The target was a Trp-rich protein of the TIGR02450 family from Gammaproteobacteria, with the sequence: MNRIHPKALYGSKWTKTHVEGKERHFMVIDVEFDENQKVTRCLIQAVINHRLFPIDWRELKNQENWIMGWK

The binder was a nanobody (VHH), which began as: QLQLVESGGGLVQAGGSLRLSCTASGSVIVMGWFRQGPGKEREFVASIVIRRGKTYYVDSVKGRFTISRDNAKNTLYLQMNSLKSEDTAVYYCAAFTETGGEFHYHWGKGTRVTVSS

Folding the sequences together gives this model.
Amino acid sequence: MNRIHPKALYGSKWTKTHVEGKERHFMVIDVEFDENQKVTRCLIQAVINHRLFPIDWRELKNQENWIMGWK
Amino acid sequence: QLQLVESGGGLVQAGGSLRLSCTASGSVIVMGWFRQGPGKEREFVASIVIRRGKTYYVDSVKGRFTISRDNAKNTLYLQMNSLKSEDTAVYYCAAFTETGGEFHYHWGKGTRVTVSS
């Protein structure tokens, strides 16, 4: 399981293990929190084409689908 | 419900400058510019994350184009300097929004930029 804290999400870099449409490398470009410090929005951006995707940030913990960093 | 109104396109000599603007009504998360040249696919140019002010650019425009936003007027700008013939395209304003937990891209009608030699 990848170690990532909600406060470290913004600007974090990720590699998708099962690449789709040349979209291998991603960066978290926006994170929102509610009044209880829970993440309410996490947007990742594909580096190659700047496409934006909403993601449940806890999915980034799954090492089967995500590698920390641009690998 | 979200409306994107673009302006500022035109004909300009190579080396010249243009400023595009886009007015958006409503709440947006990310705004940006894409462009489509003749016979080409639409490509990313620049974006700005509204709340944080962070900007992103395609490599071919870095140092020449500047994206900015006037919060008071809800207006997105693209300052294009040192224009080249390869910058000729229809430029589209784009907005990424969230409504009721769903995320959507919105596109303007485009404004044509022609850079002559």

The site lay mostly on strands, where target Leu43, Leu52 and Pro54 offered nonpolar surface and Asp30, Glu32 and Arg41 supplied charge. Numbering is sequential along each chain and follows no antibody scheme. All structures were predicted, and the binding outcomes were computed from them rather than measured.

## Candidate 1

Val30Gly removed a binder side chain that rested on target Leu52, while Thr97Asp altered one with no steady target contact. The binder was predicted to bind far less readily, and no reliable pose emerged. Lost packing or a looser backbone may have been responsible, but this pair alone could not separate the two mutations.

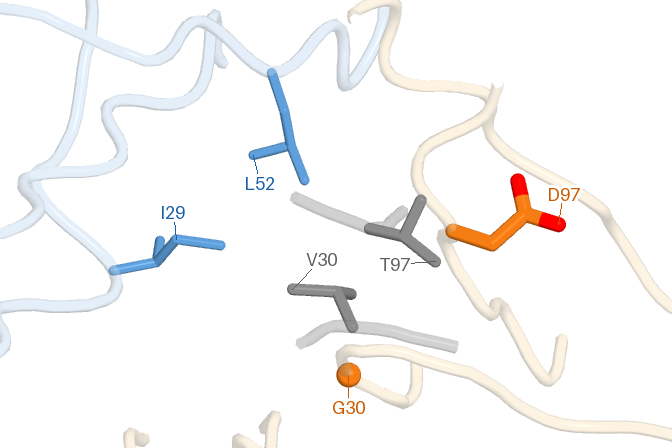
Val30Gly and Thr97Asp, with old side chains in gray, new ones in orange, and target Ile29 and Leu52 in blue. Dashes in these pictures mark polar contacts in a single prediction; the text counts only contacts that most of the models share.

## Candidate 2

Val49Ala shortened a side chain touching target Asp30, and Phe103Val removed a ring lying against target Arg41, Leu43 and Pro54. The pair was modelled as strongly affinity-reducing. The binder could not be placed with confidence, perhaps because one or both smaller residues left a gap.

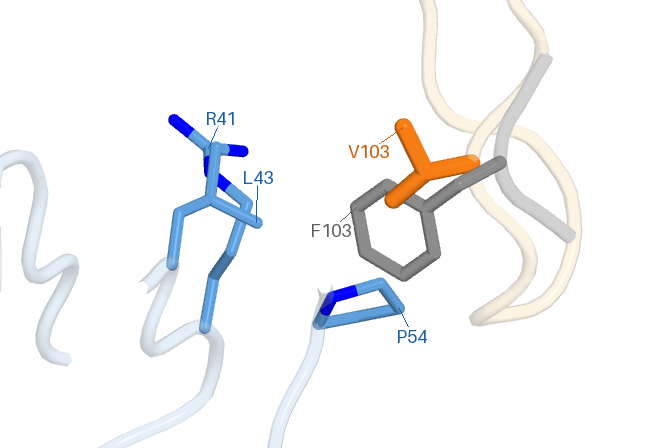
Phe103Val, laid onto the earlier pose, with target Arg41, Leu43 and Pro54.

## Candidate 3

Tyr105Glu replaced a residue that packed against target Leu52 and hydrogen-bonded to its backbone. The predicted outcome was a large decline, without a dependable pose. A long, charged side chain may have been a poor neighbour for the leucine.

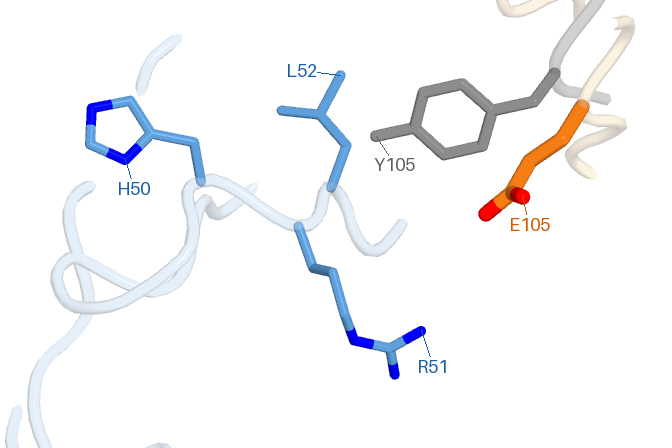
Tyr105Glu with target His50, Arg51 and Leu52.

## Candidate 4

Phe103Tyr added a hydroxyl to the ring on target Arg41, Leu43 and Pro54, and Tyr105Asp removed the ring on target Leu52. The binder was expected to bind about as before. Its Tyr103 kept the old contacts, Asp105 made no steady ones, and Arg52 gained a salt bridge to target Asp30. A gain from one mutation could have masked a loss from the other.

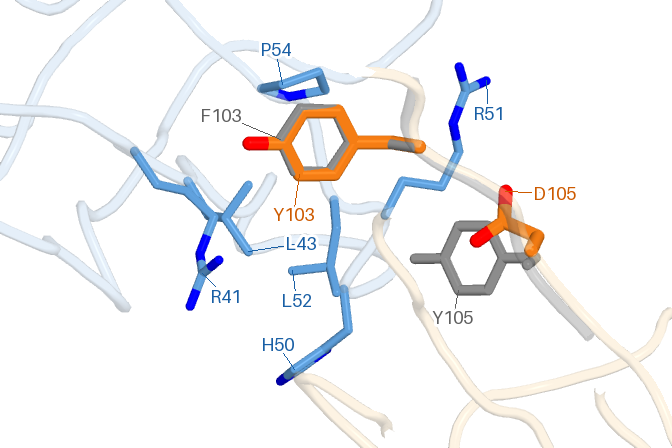
Phe103Tyr and Tyr105Asp with target Arg41, Leu43, Leu52 and Pro54.

## Candidate 5

Tyr105Arg put a positive charge where the tyrosine had met target Leu52. The change was computed to be strongly affinity-reducing and left the pose uncertain. Since glutamate had fared similarly, the sign of the charge was probably not the difficulty.

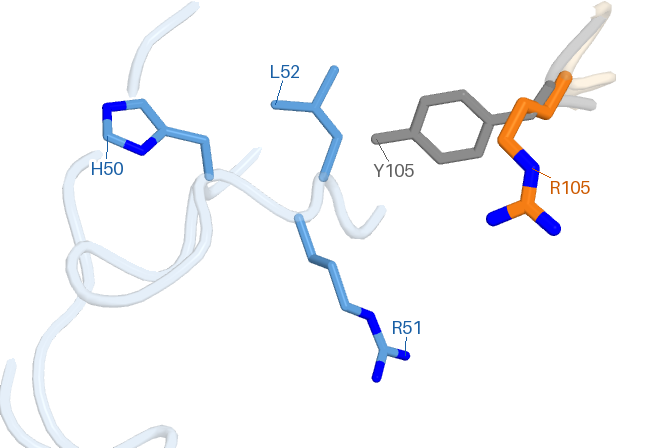
Tyr105Arg, laid onto the earlier pose, with target His50, Arg51 and Leu52.

## Candidate 6

Phe103Met exchanged the ring on target Arg41, Leu43 and Pro54 for a flexible nonpolar chain. Predicted binding showed essentially no change. Methionine covered the same residues, which apparently sufficed, although the binder lost salt bridges to target Glu32 and Arg41 and a hydrogen bond to the target Leu52 backbone.

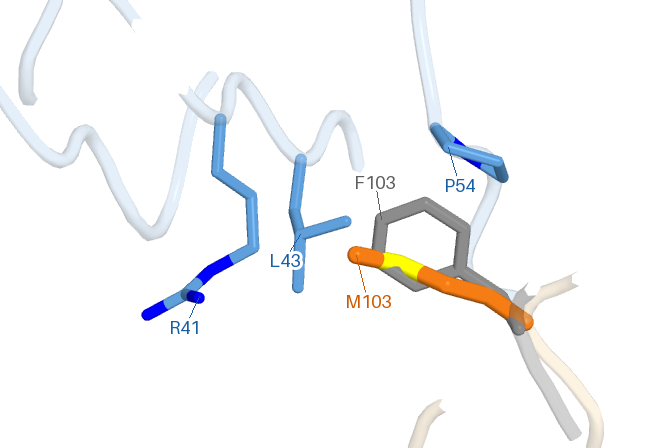
Phe103Met with target Arg41, Leu43 and Pro54.

## Candidate 7

Thr97Asp was tried alone, at a position lacking any consistent target contact. The binder was predicted to bind much as before, and the aspartate likewise found no partner. This pointed to Val30Gly as the likelier source of the decline in candidate 1.

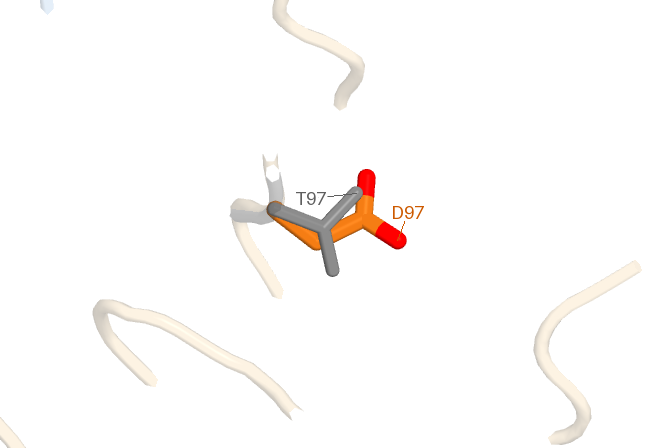
Thr97Asp, with no target residue near enough to be drawn.

## Candidate 8

Arg51Ser replaced a binder residue that formed a salt bridge with target Glu32, bonded to the target Val31 backbone and sat near the like charge of target Arg41. Phe96Leu removed a ring touching target Leu43 and Leu52. Together they were modelled as strongly affinity-reducing. With no trustworthy pose, the loss could not be assigned to either.

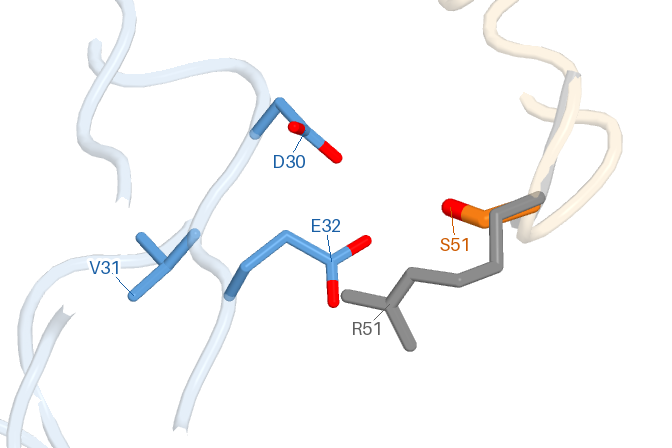
Arg51Ser, laid onto the earlier pose, with target Asp30, Val31 and Glu32.

## Candidate 9

Arg52Phe changed a residue that touched target Tyr10 and bonded to the target Val31 backbone, while Phe96Trp enlarged the ring on target Leu43 and Leu52. The computed outcome was a steep decline, with no settled pose. Lost polar bonding and crowding by the indole were both plausible causes.

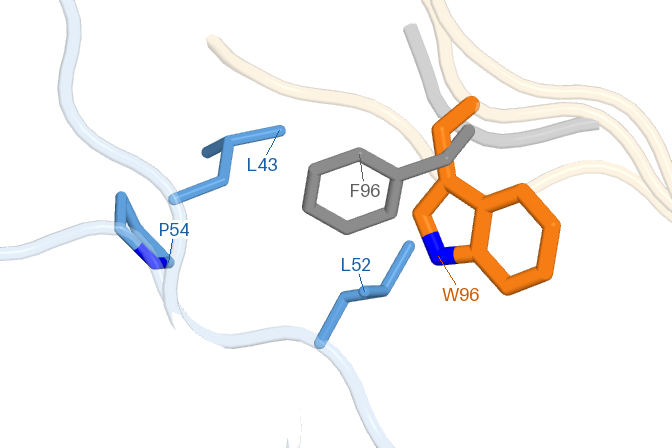
Phe96Trp, laid onto the earlier pose, with target Leu43, Leu52 and Pro54.

## Candidate 10

Phe103Tyr was made alone in the starting design, still the running best, at the ring contacting target Arg41, Leu43 and Pro54. The binder was predicted to bind more readily and became the running best. Tyrosine preserved the packing, and binder Arg52 again gained a salt bridge to target Asp30, so the benefit may have been partly indirect. By comparison, Tyr105Asp appeared to have cancelled this gain in candidate 4.

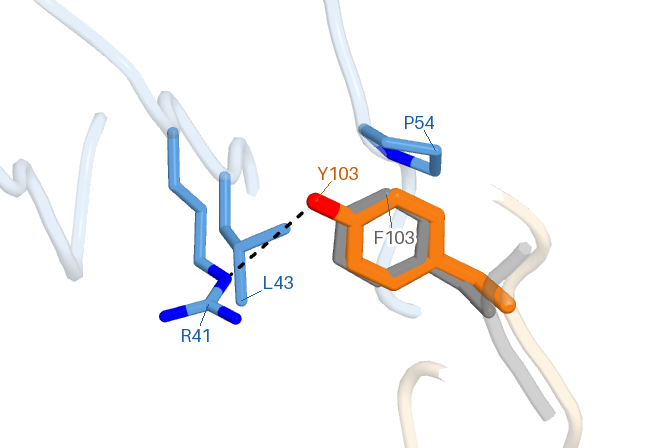
Phe103Tyr with target Arg41, Leu43 and Pro54.

## Candidate 11

Val28Ala trimmed a residue without a stable target contact, and Phe96Tyr added a hydroxyl to the ring on target Leu43 and Leu52. The pair was modelled as affinity-enhancing, and both mutations joined the running best. Binder Ala28 still had no steady partner and Tyr96 touched the same leucines, so the contacts did not explain the gain.

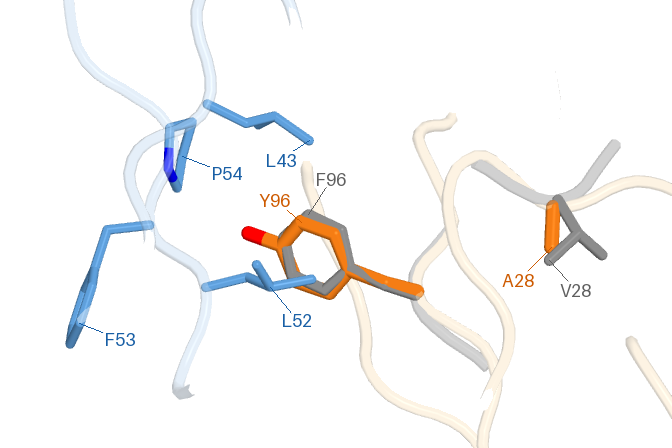
Phe96Tyr and Val28Ala with target Leu43, Leu52, Phe53 and Pro54.

## Candidate 12

Tyr105Ile replaced the residue hydrogen-bonded to the target Leu52 backbone. Predicted binding hardly changed, and the mutation was not kept. Isoleucine made no lasting contact and the pose shifted: binder Ile29 reached target Pro54, and binder Phe34 and Phe44 met target Arg51. These contacts may have offset packing lost at target Tyr10, Met27 and Glu32.

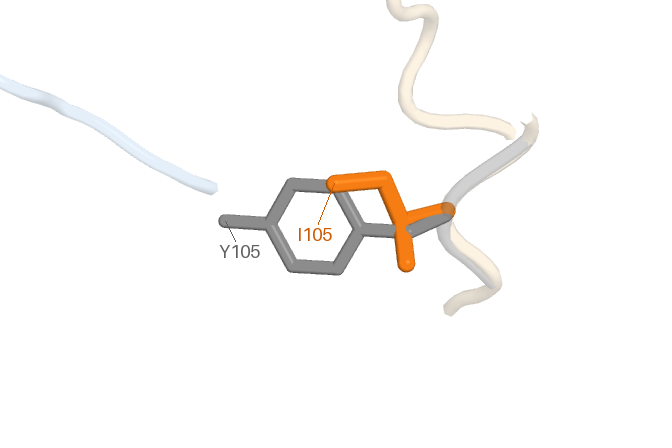
Tyr105Ile, with the old binder laid onto the new pose and no target residue near enough to be drawn.

## Candidate 13

Ile29Trp enlarged a binder residue that had touched only target Arg41. The binder was predicted to bind far more readily and became the running best. Tryptophan lay across target Arg41, Cys42, Leu43 and Pro54 and hydrogen-bonded to target Asp30. Its broad ring and polar NH probably suited this meeting of nonpolar and charged surfaces.

Binder Tyr96 and Tyr103 both gave up target Leu43. The former gained target Pro54 and a hydrogen bond to the target Leu52 backbone, while the latter traded packing against target Arg41 for a hydrogen bond to it.

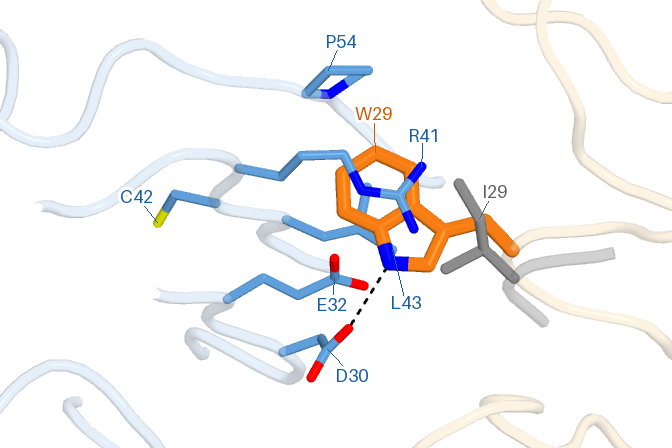
Ile29Trp with target Asp30, Arg41, Cys42, Leu43 and Pro54.

## Candidate 14

Arg51Ser removed a binder arginine that now formed salt bridges with target Asp30 and Glu32 and bonded to the target Val31 backbone. The change was computed to be roughly affinity-neutral and was not carried forward. Serine hydrogen-bonded to both acids, suggesting that a charge was dispensable here in this background.

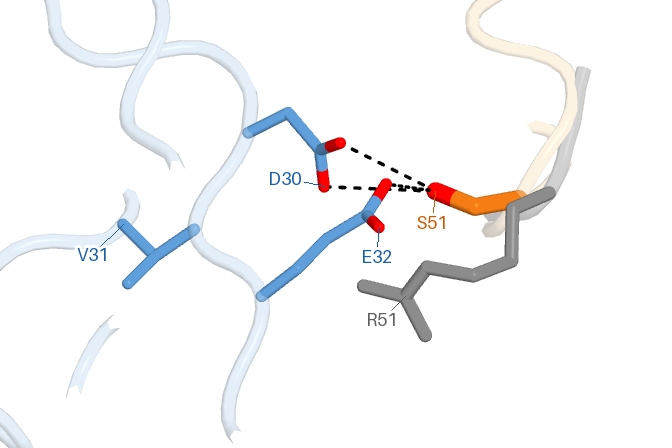
Arg51Ser with target Asp30, Val31 and Glu32.

## Candidate 15

Trp29Pro removed the indole spanning target Asp30, Arg41, Cys42, Leu43 and Pro54. The predicted outcome was a decline. Proline reached only target Arg41 and Leu43, and binder Arg52 lost its bonds to target Asp30 and Val31. The small ring, lacking a hydrogen-bond donor, probably could not stand in for the indole.

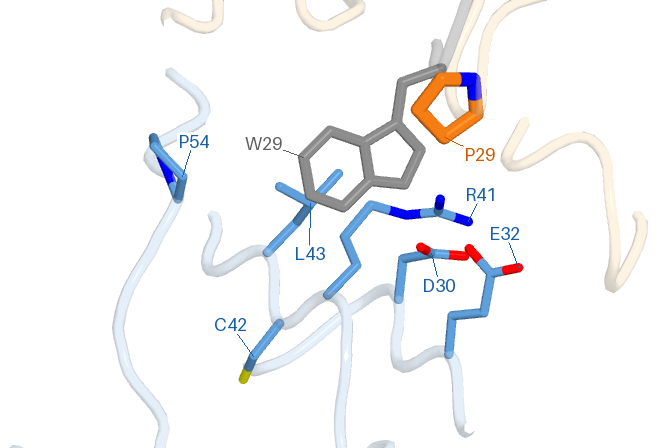
Trp29Pro with target Asp30, Arg41, Cys42, Leu43 and Pro54.

## Candidate 16

Trp29Arg replaced the same indole, and Arg52Trp replaced the binder arginine engaging target Tyr10, Asp30 and Val31. The binder was expected to bind far less readily and had no convincing pose. Repulsion from target Arg41, lost packing or the missing salt bridge could each have contributed.

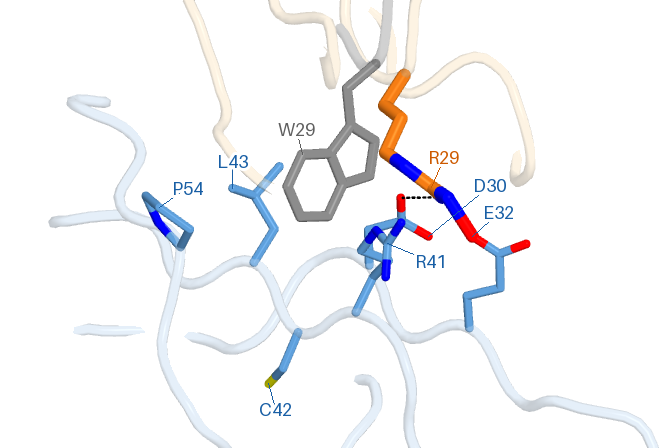
Trp29Arg with target Asp30, Glu32, Arg41, Leu43 and Pro54.

## Candidate 17

Trp29Ile and Tyr96Phe restored two starting residues, removing the indole that reached from target Asp30 to Pro54 and the tyrosine on target Leu52 and Pro54. The pair was modelled as strongly affinity-reducing. Binder Ile29 touched only target Arg41, and Phe96 returned to target Leu43 and Leu52 without the backbone hydrogen bond. Candidate 13 suggested that losing tryptophan mattered, but the share due to Tyr96Phe remained unresolved.

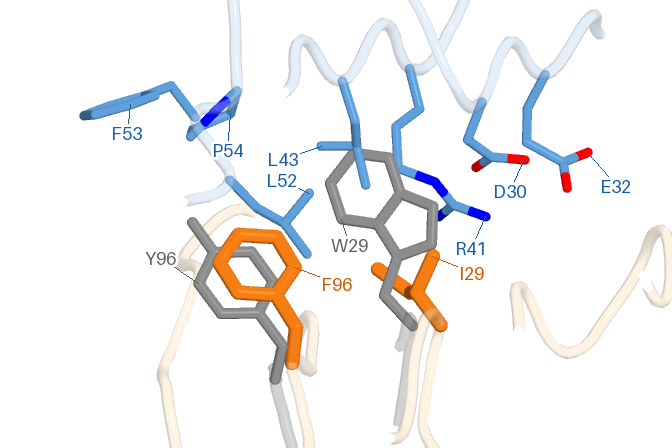
Trp29Ile and Tyr96Phe with target Asp30, Arg41, Leu43, Leu52 and Pro54.

## The overall design

Candidate 13 was the best overall. It carried Val28Ala, Ile29Trp, Phe96Tyr and Phe103Tyr, and was predicted to bind far better than the start.

Its sequence was: QLQLVESGGGLVQAGGSLRLSCTASGSAWVMGWFRQGPGKEREFVASIVIRRGKTYYVDSVKGRFTISRDNAKNTLYLQMNSLKSEDTAVYYCAAYTETGGEYHYHWGKGTRVTVSS

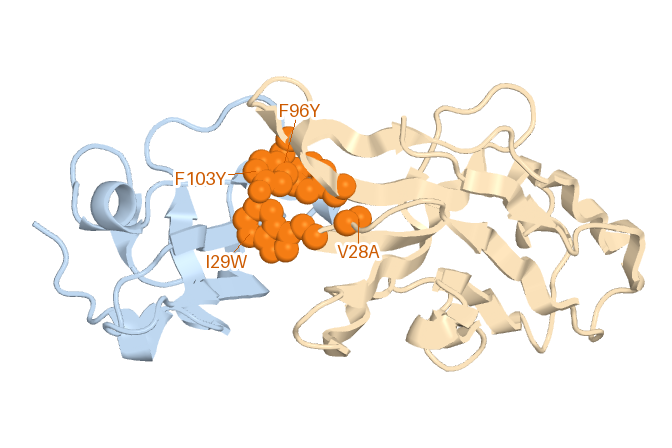
The whole final complex, with the target in pale blue, the binder in pale orange and side chains that differ from the start as orange spheres.

The predictions favored aromatic side chains able to hydrogen-bond over target Arg41, Leu43, Leu52 and Pro54. Chief among them was binder Trp29, supported by Tyr103 and by Tyr96, whose own benefit was never isolated. Near the acidic target Asp30 and Glu32, they favored polar partners: the best design kept binder Arg52, while position 51 accepted arginine or serine. Binder Val30 and Tyr105 covered target Leu52, and binder Phe44, Val49 and Tyr56 completed the packing.

The predictions disfavored proline or isoleucine at binder position 29, charged residues at 105 and, probably, glycine at 30. Valine at 103, alanine at 49, leucine or tryptophan at 96, arginine at 29 and aromatics at 52 also warranted caution, although each was seen only alongside a second mutation.